# Side-chain preferences of a minibinder against an actinomycete N-acetyltransferase

A histidine, able both to pack against nonpolar groups and to form hydrogen bonds, projects from one strand of the site examined here on an N-acetyltransferase from Actinomycetes. The site also holds valines, aromatic rings and several charged residues. Variants of a 73-residue helical minibinder were compared against it. All structures and binding effects described here were predicted by computation, and none was measured.

Target sequence: MADTPQDTAGDGHVEVVDNPAERFYELRVDGEPAGVLVYESAGSRRVITHTVIQRGFQGRGLSGRLVRAALDDLRARHHTVTSYCEVVDRFIEAHPEYADLIDPEQPGAGHKGR

Starting binder: QSLEEAAREVVKNPNVTEKEAEDMKKRVLREWKQDPNLSERNKILLRLFEPIFKYFRKNGLKDWSFVFSVILQ

Modelled complex:
Amino acid sequence: MADTPQDTAGDGHVEVVDNPAERFYELRVDGEPAGVLVYESAGSRRVITHTVIQRGFQGRGLSGRLVRAALDDLRARHHTVTSYCEVVDRFIEAHPEYADLIDPEQPGAGHKGR
Amino acid sequence: QSLEEAAREVVKNPNVTEKEAEDMKKRVLREWKQDPNLSERNKILLRLFEPIFKYFRKNGLKDWSFVFSVILQ
Repeated sequence: MADTPQDTAGDGHVEVVDNPAERFYELRVDGEPAGVLVYESAGSRRVITHTVIQRGFQGRGLSGRLVRAALDDLRARHHTVTSYCEVVDRFIEAHPEYADLIDPEQPGAGHKGR
Repeated sequence: QSLEEAAREVVKNPNVTEKEAEDMKKRVLREWKQDPNLSERNKILLRLFEPIFKYFRKNGLKDWSFVFSVILQ
């Protein structure tokens, strides 16, 4: 079985899957739970509070992979984001192409749009 | 000892037991429910705290100091 280097930010295959019943996006590495991006739903708006990578998986760029995958999925589903998550805020600051996902009326505490 | 100080001690302790974690969770939930000035982020986290805890327990991810470091950030 061949690995692709871009899908393995370290030693494994990275997968990000939405779990709406538990209200998080989950990142797994070779099937092992490695992190979550936690949200609440408010209609079409997703209120993100936390992005977490487990200690054993830190240092591999996985938080950026998780945030990117979650934001790409939210865009595809035509959802907007309210961010109370510094990890997401720093990611969008570094990747301004995702800034249009931020809900213009309810951007969150970390966004100075109000 | 204030909640903030107690939470900081849990975060720094790599050997937090499940009982200590459950006790701290109960204290956070109780004090936040009583806080009339609770931030919107923490109001949402009140609803998400139990699912987050349950996820970590279900998946055998019992690094409780880490769990609290994430939740209380």

In the starting model, binder helix 3 lay across the target's strands, while helix 4 met that histidine, H50, and the target segment from V52 to R55. Each design was made from the current lead and compared with it. All changes refer to the binder.

## 1. Y55W

Y55W was predicted to be beneficial and became the current lead. The tyrosine, in helix 3, had rested on target F24 and V36 and hydrogen-bonded to target E26. Tryptophan kept these interactions and extended over target P33, A34 and G35, probably because its larger ring covers more of the strand while still offering a hydrogen-bond donor. Binder K54 also gained packing and a salt bridge with target E22.

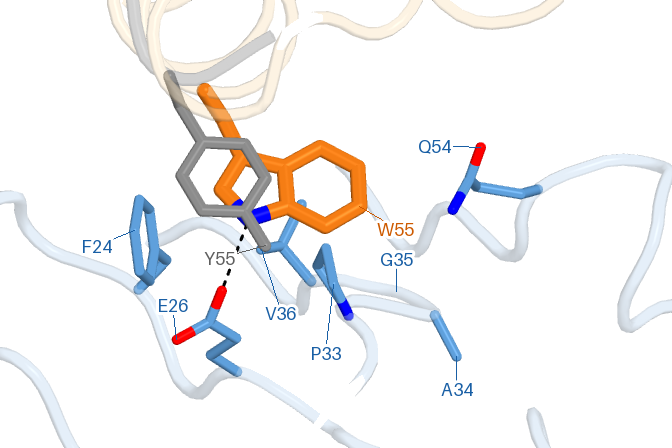
Y55W beside target F24, E26 and P33 to V36, with the old side chain gray, the new one orange and target residues blue. In every panel, a dashed line is a polar contact in that particular model; only those that persist from model to model count as bonds in the text.

## 2. L61S/D63L

Predicted binding was greatly reduced by L61S/D63L. In the loop before helix 4, L61 had packed against target Q54, and D63 had formed a salt bridge with target R55. The variant could not be placed reliably, plausibly because nonpolar bulk and a complementary charge were removed together.

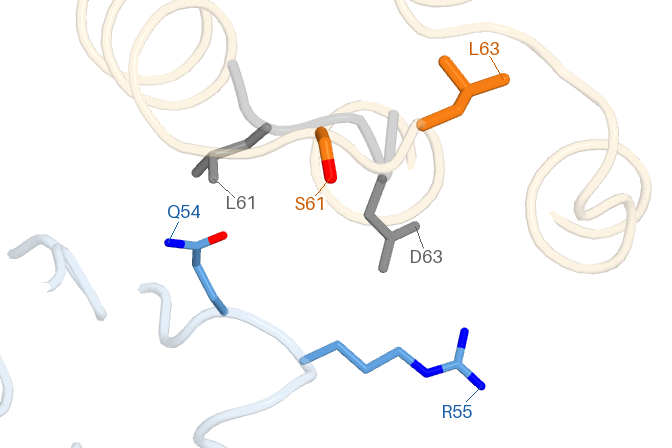
L61S/D63L with target Q54 and R55.

## 3. W55Y/I71P

W55Y/I71P was predicted to bind far worse. No dependable complex emerged. The reversion gave up the tryptophan's broader coverage, but the starting binder had docked with tyrosine, which casts suspicion on the proline. Lacking an amide hydrogen, it may have distorted helix 4 where I71 had grazed target H50.

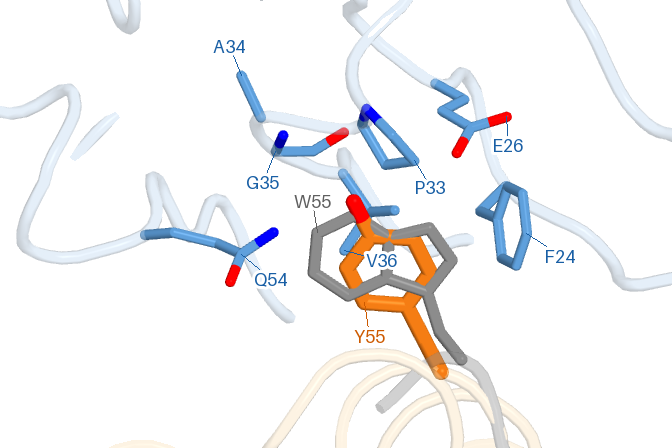
W55Y with target F24, E26 and P33 to V36.

## 4. L48Q/P51Y/S65Y/Q73E

L48Q/P51Y/S65Y/Q73E underperformed in silico. Binder L48 had lain against target V38, T49 and H50, and binder P51 against the same valine. Binder S65 had only brushed target R55, and Q73 had no stable partner. Added polarity and bulk near the valine may have been unwelcome, but the binding mode was uncertain and no change was isolated.

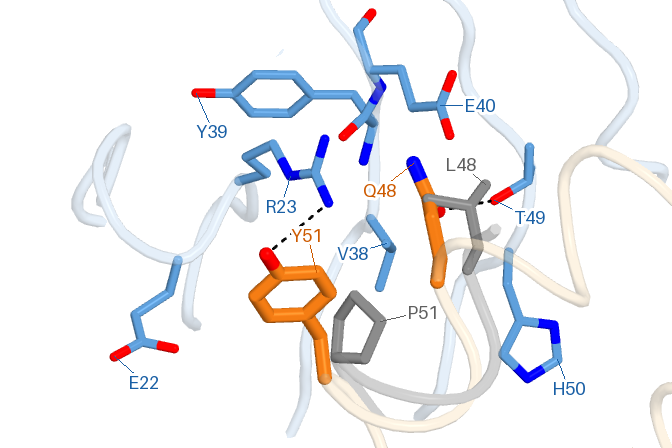
L48Q and P51Y with target V38, T49 and H50.

## 5. R41W/F66M

R41W/F66M was predicted to be roughly neutral and was not retained. Tryptophan packed against target Y84 as arginine had. In helix 4, methionine kept the phenylalanine's contact with target R55 but lost target V52 and I53, and binder I44 left target T49 and Y84. A new hydrogen bond from binder S65 to target R55 may have offset these losses.

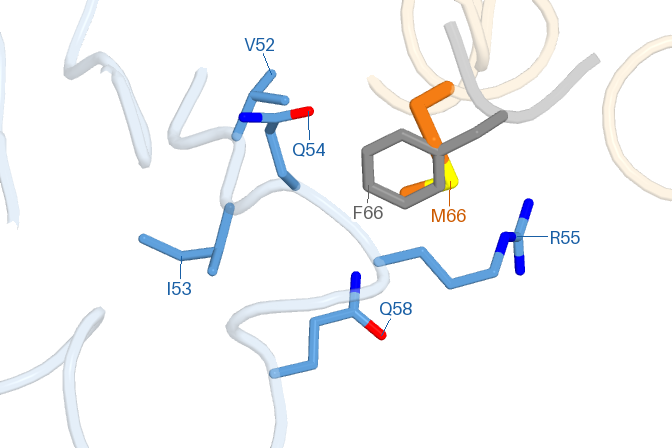
F66M with target V52 to R55 and Q58.

## 6. I52H/Q73R

Predicted affinity decreased sharply with I52H/Q73R. I52, in helix 3, had packed against target V38 and H50, whereas the terminal Q73 made no lasting contact. Although the variant had no reliable placement, a polar ring seems a poor substitute for a branched aliphatic group on this patch.

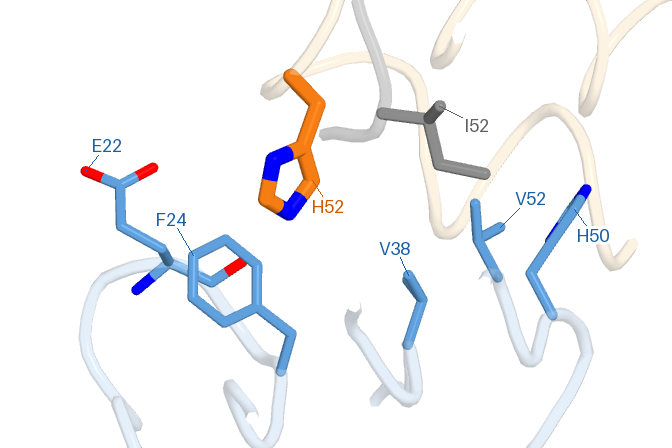
I52H, laid onto the earlier design's pose, with target V38, H50 and V52.

## 7. W55M/K58R

W55M/K58R was predicted to be strongly deleterious. Binder K58 had no regular partner, but W55 had spanned target F24 and P33 to V36. Methionine offers neither a flat ring nor a donor for target E26, which could explain why the model found no convincing arrangement.

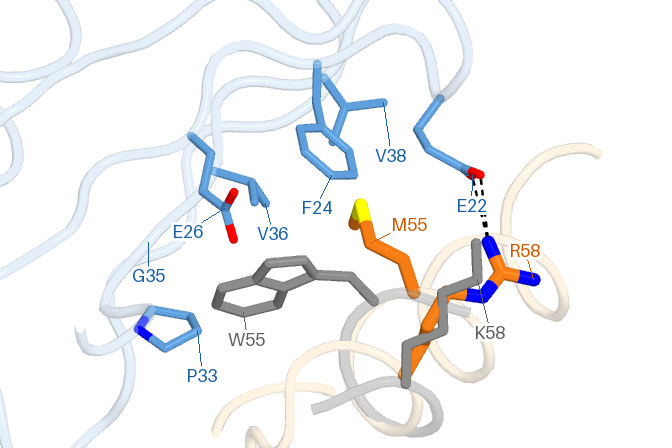
W55M/K58R with target E22, F24, E26 and V36.

## 8. E4I/N37S/I44R/F66L

With E4I/N37S/I44R/F66L, predicted binding was essentially unchanged, and the current lead stood. Binder positions 4 and 37 stayed out of steady contact. Arginine at 44 kept target T49 and Y84 but lost V47, while leucine at 66 kept target V52 and exchanged I53 and R55 for Q54. Binder S65 gained a hydrogen bond to target R55, so gains and losses may have balanced.

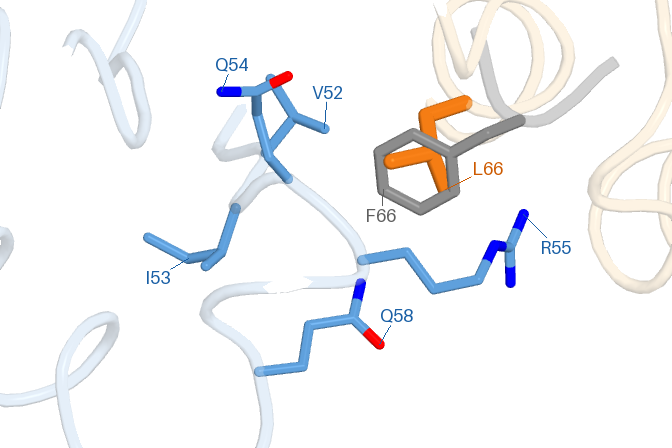
F66L with target V52, I53, Q54 and R55.

## 9. I52S/Q73N

I52S/Q73N underperformed by a wide margin in silico. Its position on the target was unresolved. Serine is probably too small and polar to replace isoleucine against target V38 and H50. This agreed with design 6, although the binder's terminal residue changed in both.

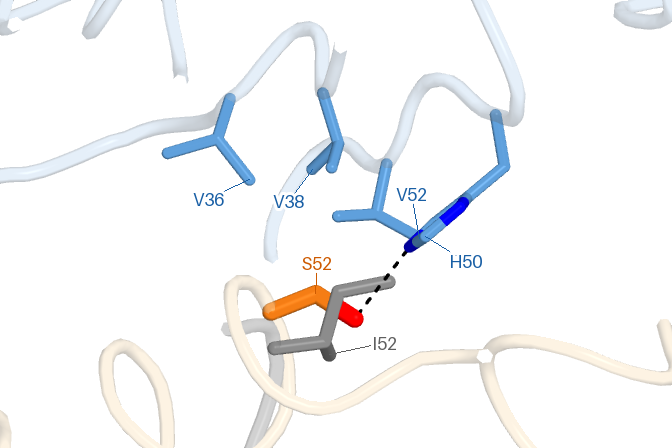
I52S with target V36, V38, H50 and V52.

## 10. W55R

The single change W55R greatly reduced predicted binding. No trustworthy complex was obtained, even though arginine could in principle pair with target E26. The surface formed by target F24 and P33 to V36 appeared to need a broad aromatic face more than an opposing charge.

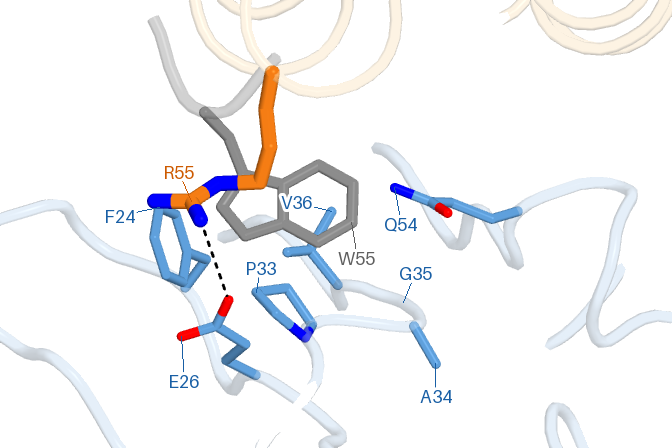
Binder W55R with target F24, E26 and P33 to V36.

## 11. R47T/I71R

R47T/I71R was predicted to bind much worse. Binder R47 had packed against target E40 and formed a salt bridge that threonine cannot make. The second change put a long, charged side chain where I71 had lightly met target H50. Either could have contributed, and the variant did not settle into a clear binding mode.

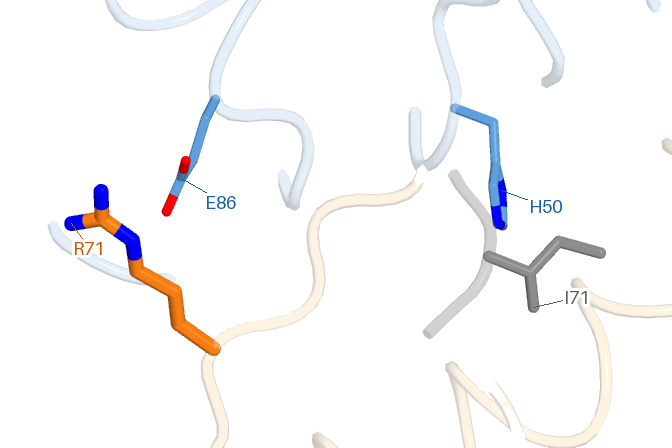
I71R, superimposed on the earlier design's pose, with target H50 and E86.

## 12. I44R/L48A

Predicted affinity increased greatly with I44R/L48A, which became the current lead. Of the isoleucine's partners, target V47, T49 and Y84, arginine retained only Y84. Alanine merely skimmed target T49 and H50, where leucine had packed against both and against V38.

These diminished contacts did not explain the gain. A smaller residue at 48 may have let helix 3 sit more comfortably on the strands, and I44R had already appeared in a neutral design, but neither change was tested alone.

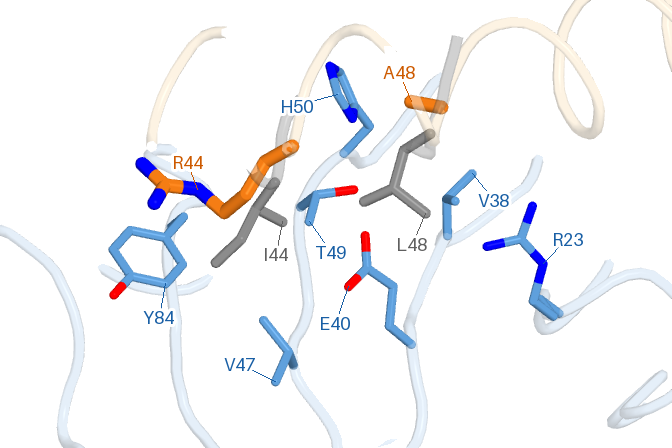
I44R/L48A with target V38, V47, T49, H50 and Y84.

## 13. L45R/L61V

L45R/L61V outperformed the current lead in silico and replaced it. Position 45 remained in marginal contact with target H50, and the shorter valine at 61 no longer reached target Q54. Binder W55 now met that glutamine, and F56 packed against target V52, although K54 lost its packing with target E22. The benefit may therefore have been indirect.

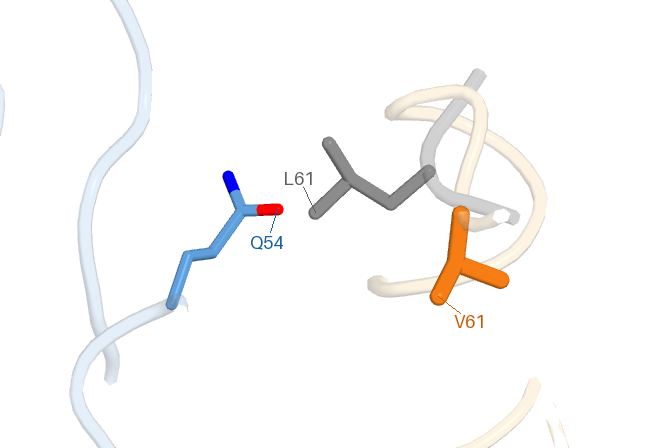
L61V with target Q54.

## 14. K58R/V61L

K58R/V61L was predicted to be deleterious. Arginine gained a salt bridge with target E22, leucine recovered target Q54, and further packing appeared at target H50, I53 and R55. However, binder F56 and F66 both lost target V52, and W55 lost target Q54. Uncovering the valine may have cost more than the new contacts supplied.

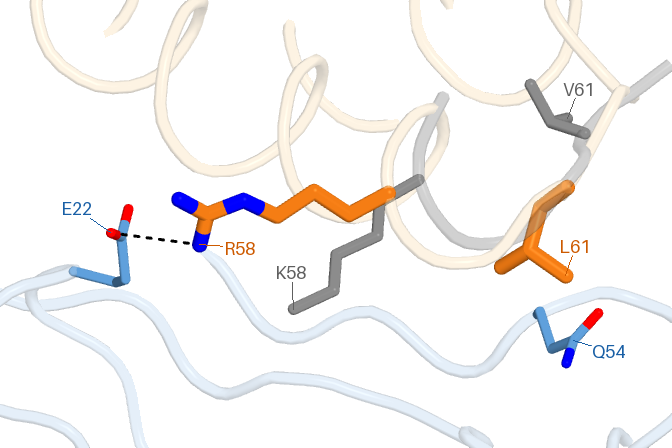
K58R/V61L with target E22 and Q54.

## 15. K58R/F66M

Predicted binding was reduced with K58R/F66M. R58 formed a salt bridge with target E22 as binder K54 lost its own, so one ion pair simply replaced another. Methionine only brushed target R55 and Q58, whereas phenylalanine had packed against target V52 and R55. That loss may have mattered, although F66M had been tolerated in design 5.

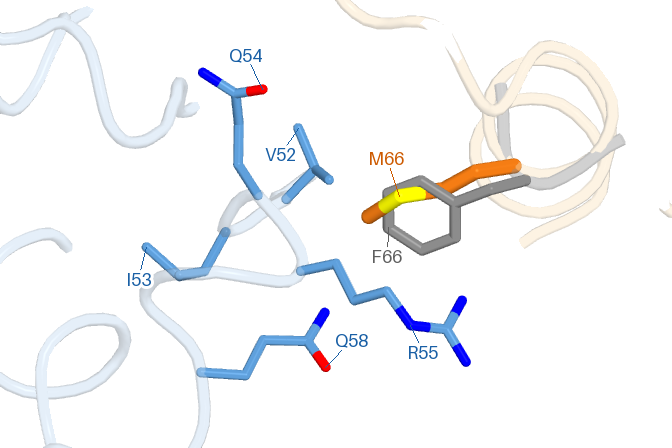
F66M with target V52, R55 and Q58.

## 16. R41D/R47K/I52L/D63I

R41D/R47K/I52L/D63I brought a large decrease in predicted affinity. Binder R41 had touched target K112, R47 had engaged target E40 and the R23 backbone, I52 had rested on target V38 and H50, and D63 had paired with target R55. With all of these altered and no credible docked structure, the loss could not be assigned to one change.

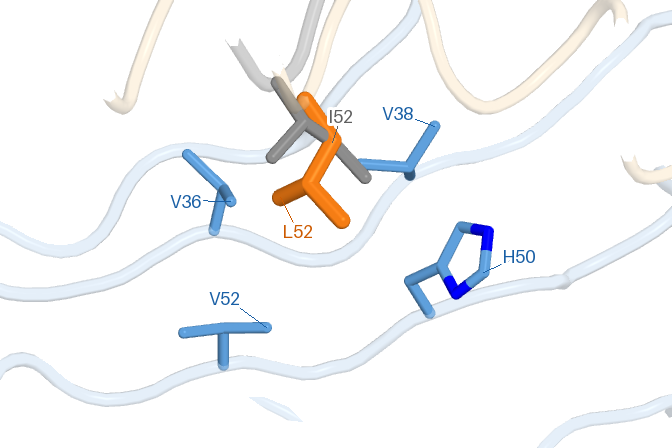
I52L with target V36, V38, H50 and V52.

## 17. K58R/V61L/F66L/I71L

K58R/V61L/F66L/I71L was predicted to bind better and was carried forward. R58 paired with target E22, L61 packed against target P33 and Q54, and L66 held target V52 while trading R55 for Q54. Binder A48 gained packing with target V38 and H50, as did K54 with target E22. In exchange, position 71 lost its backbone hydrogen bond to target H50, I52 left that histidine, and V70 left target V52.

Only F66L/I71L separated this variant from design 14, so that pair reversed the outcome, perhaps because leucine at 66 could stay on target V52 alongside binder L61.

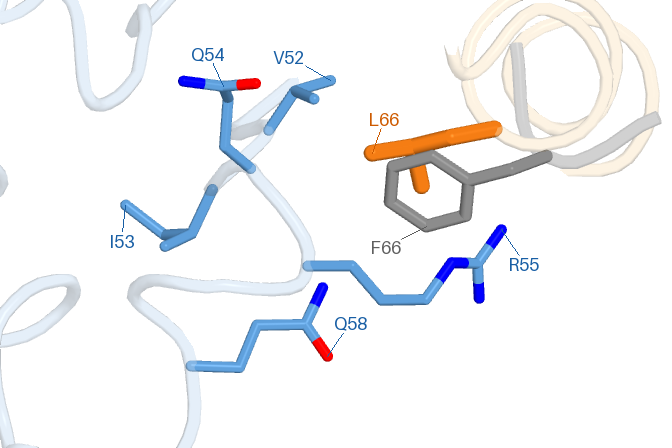
F66L with target V52, Q54 and R55.

## 18. R41D

R41D lowered predicted affinity. Neither side chain contacted the target steadily from this position in helix 3, so direct interactions offered no explanation, although binder L61 lost target P33. The charge reversal may have acted through longer-range electrostatics or through the binder's own helix.

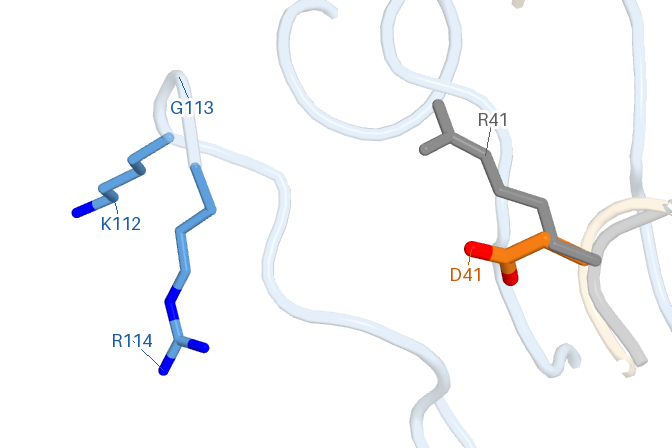
R41D with target K112, G113 and R114.

## 19. R45E/R58I/L61K/Q73S

R45E/R58I/L61K/Q73S was predicted to be highly deleterious. Isoleucine at 58 removed a salt bridge with target E22, and lysine at 61 only grazed target E32 and Q54 in place of leucine's packing. Serine at 73 lost a faint contact with target H50, A48 left target V38 and H50, and R44 left target T49. Gains, including hydrogen bonds from binder E45 to target H50 and from N59 to target Q54, apparently did not compensate.

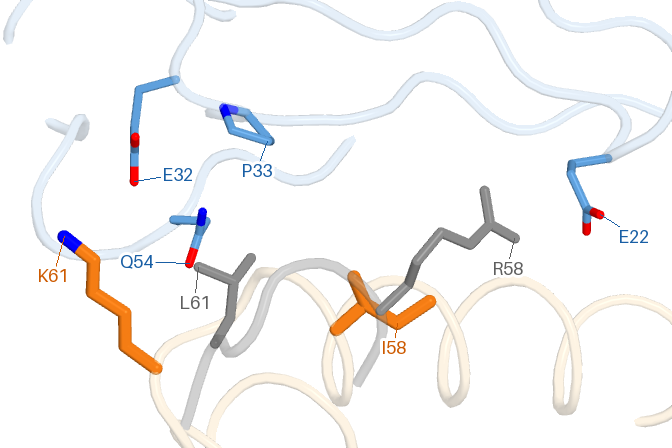
R58I and L61K with target E22, E32, P33 and Q54.

## The preferred design and its interface

Design 17 ranked best overall, with a confidently modelled interface and predicted binding far better than that of the starting binder. It carried I44R/L45R/L48A/Y55W/K58R/F66L/I71L.

Final binder: QSLEEAAREVVKNPNVTEKEAEDMKKRVLREWKQDPNLSERNKRRLRAFEPIFKWFRRNGLKDWSLVFSVLLQ

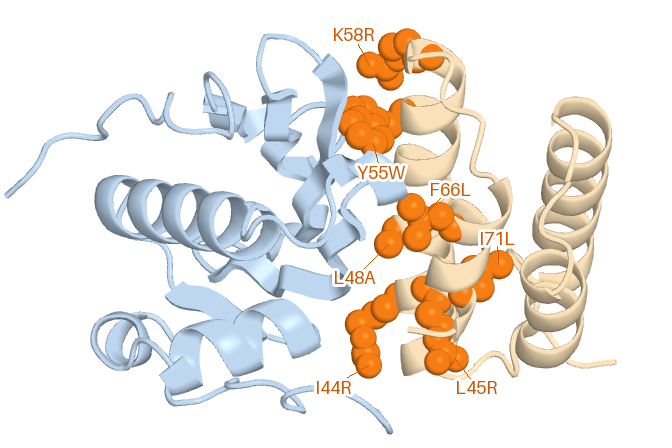
The final complex, with the target pale blue, the binder pale orange and side chains that differ from the start as orange spheres.

The predictions favored a nonpolar center built on binder helix 3. The clearest preference was for tryptophan at 55, covering target F24 and P33 to V36 while hydrogen-bonding to target E26. Isoleucine at 52 and a small alanine at 48 suited the area around target V38, the alanine in company with arginine at 44 against target T49 and Y84. Further along the binder, leucines at 61 and 66 covered target P33, V52 and Q54, though their value depended on accompanying changes, and V70 held target H50 through packing and a backbone hydrogen bond.

Around this center, the models favored complementary charges: binder R47 against target E40, binder K54 and R58 against target E22, and binder D63 against target R55. An added salt bridge did not by itself ensure improvement. The predictions argued against replacing the tryptophan or placing aspartate at 41. With less certainty, because the changes came in combinations, they also disfavored polar residues at 52 or 61, proline or arginine at 71, and removal of the charge at 47 or 63.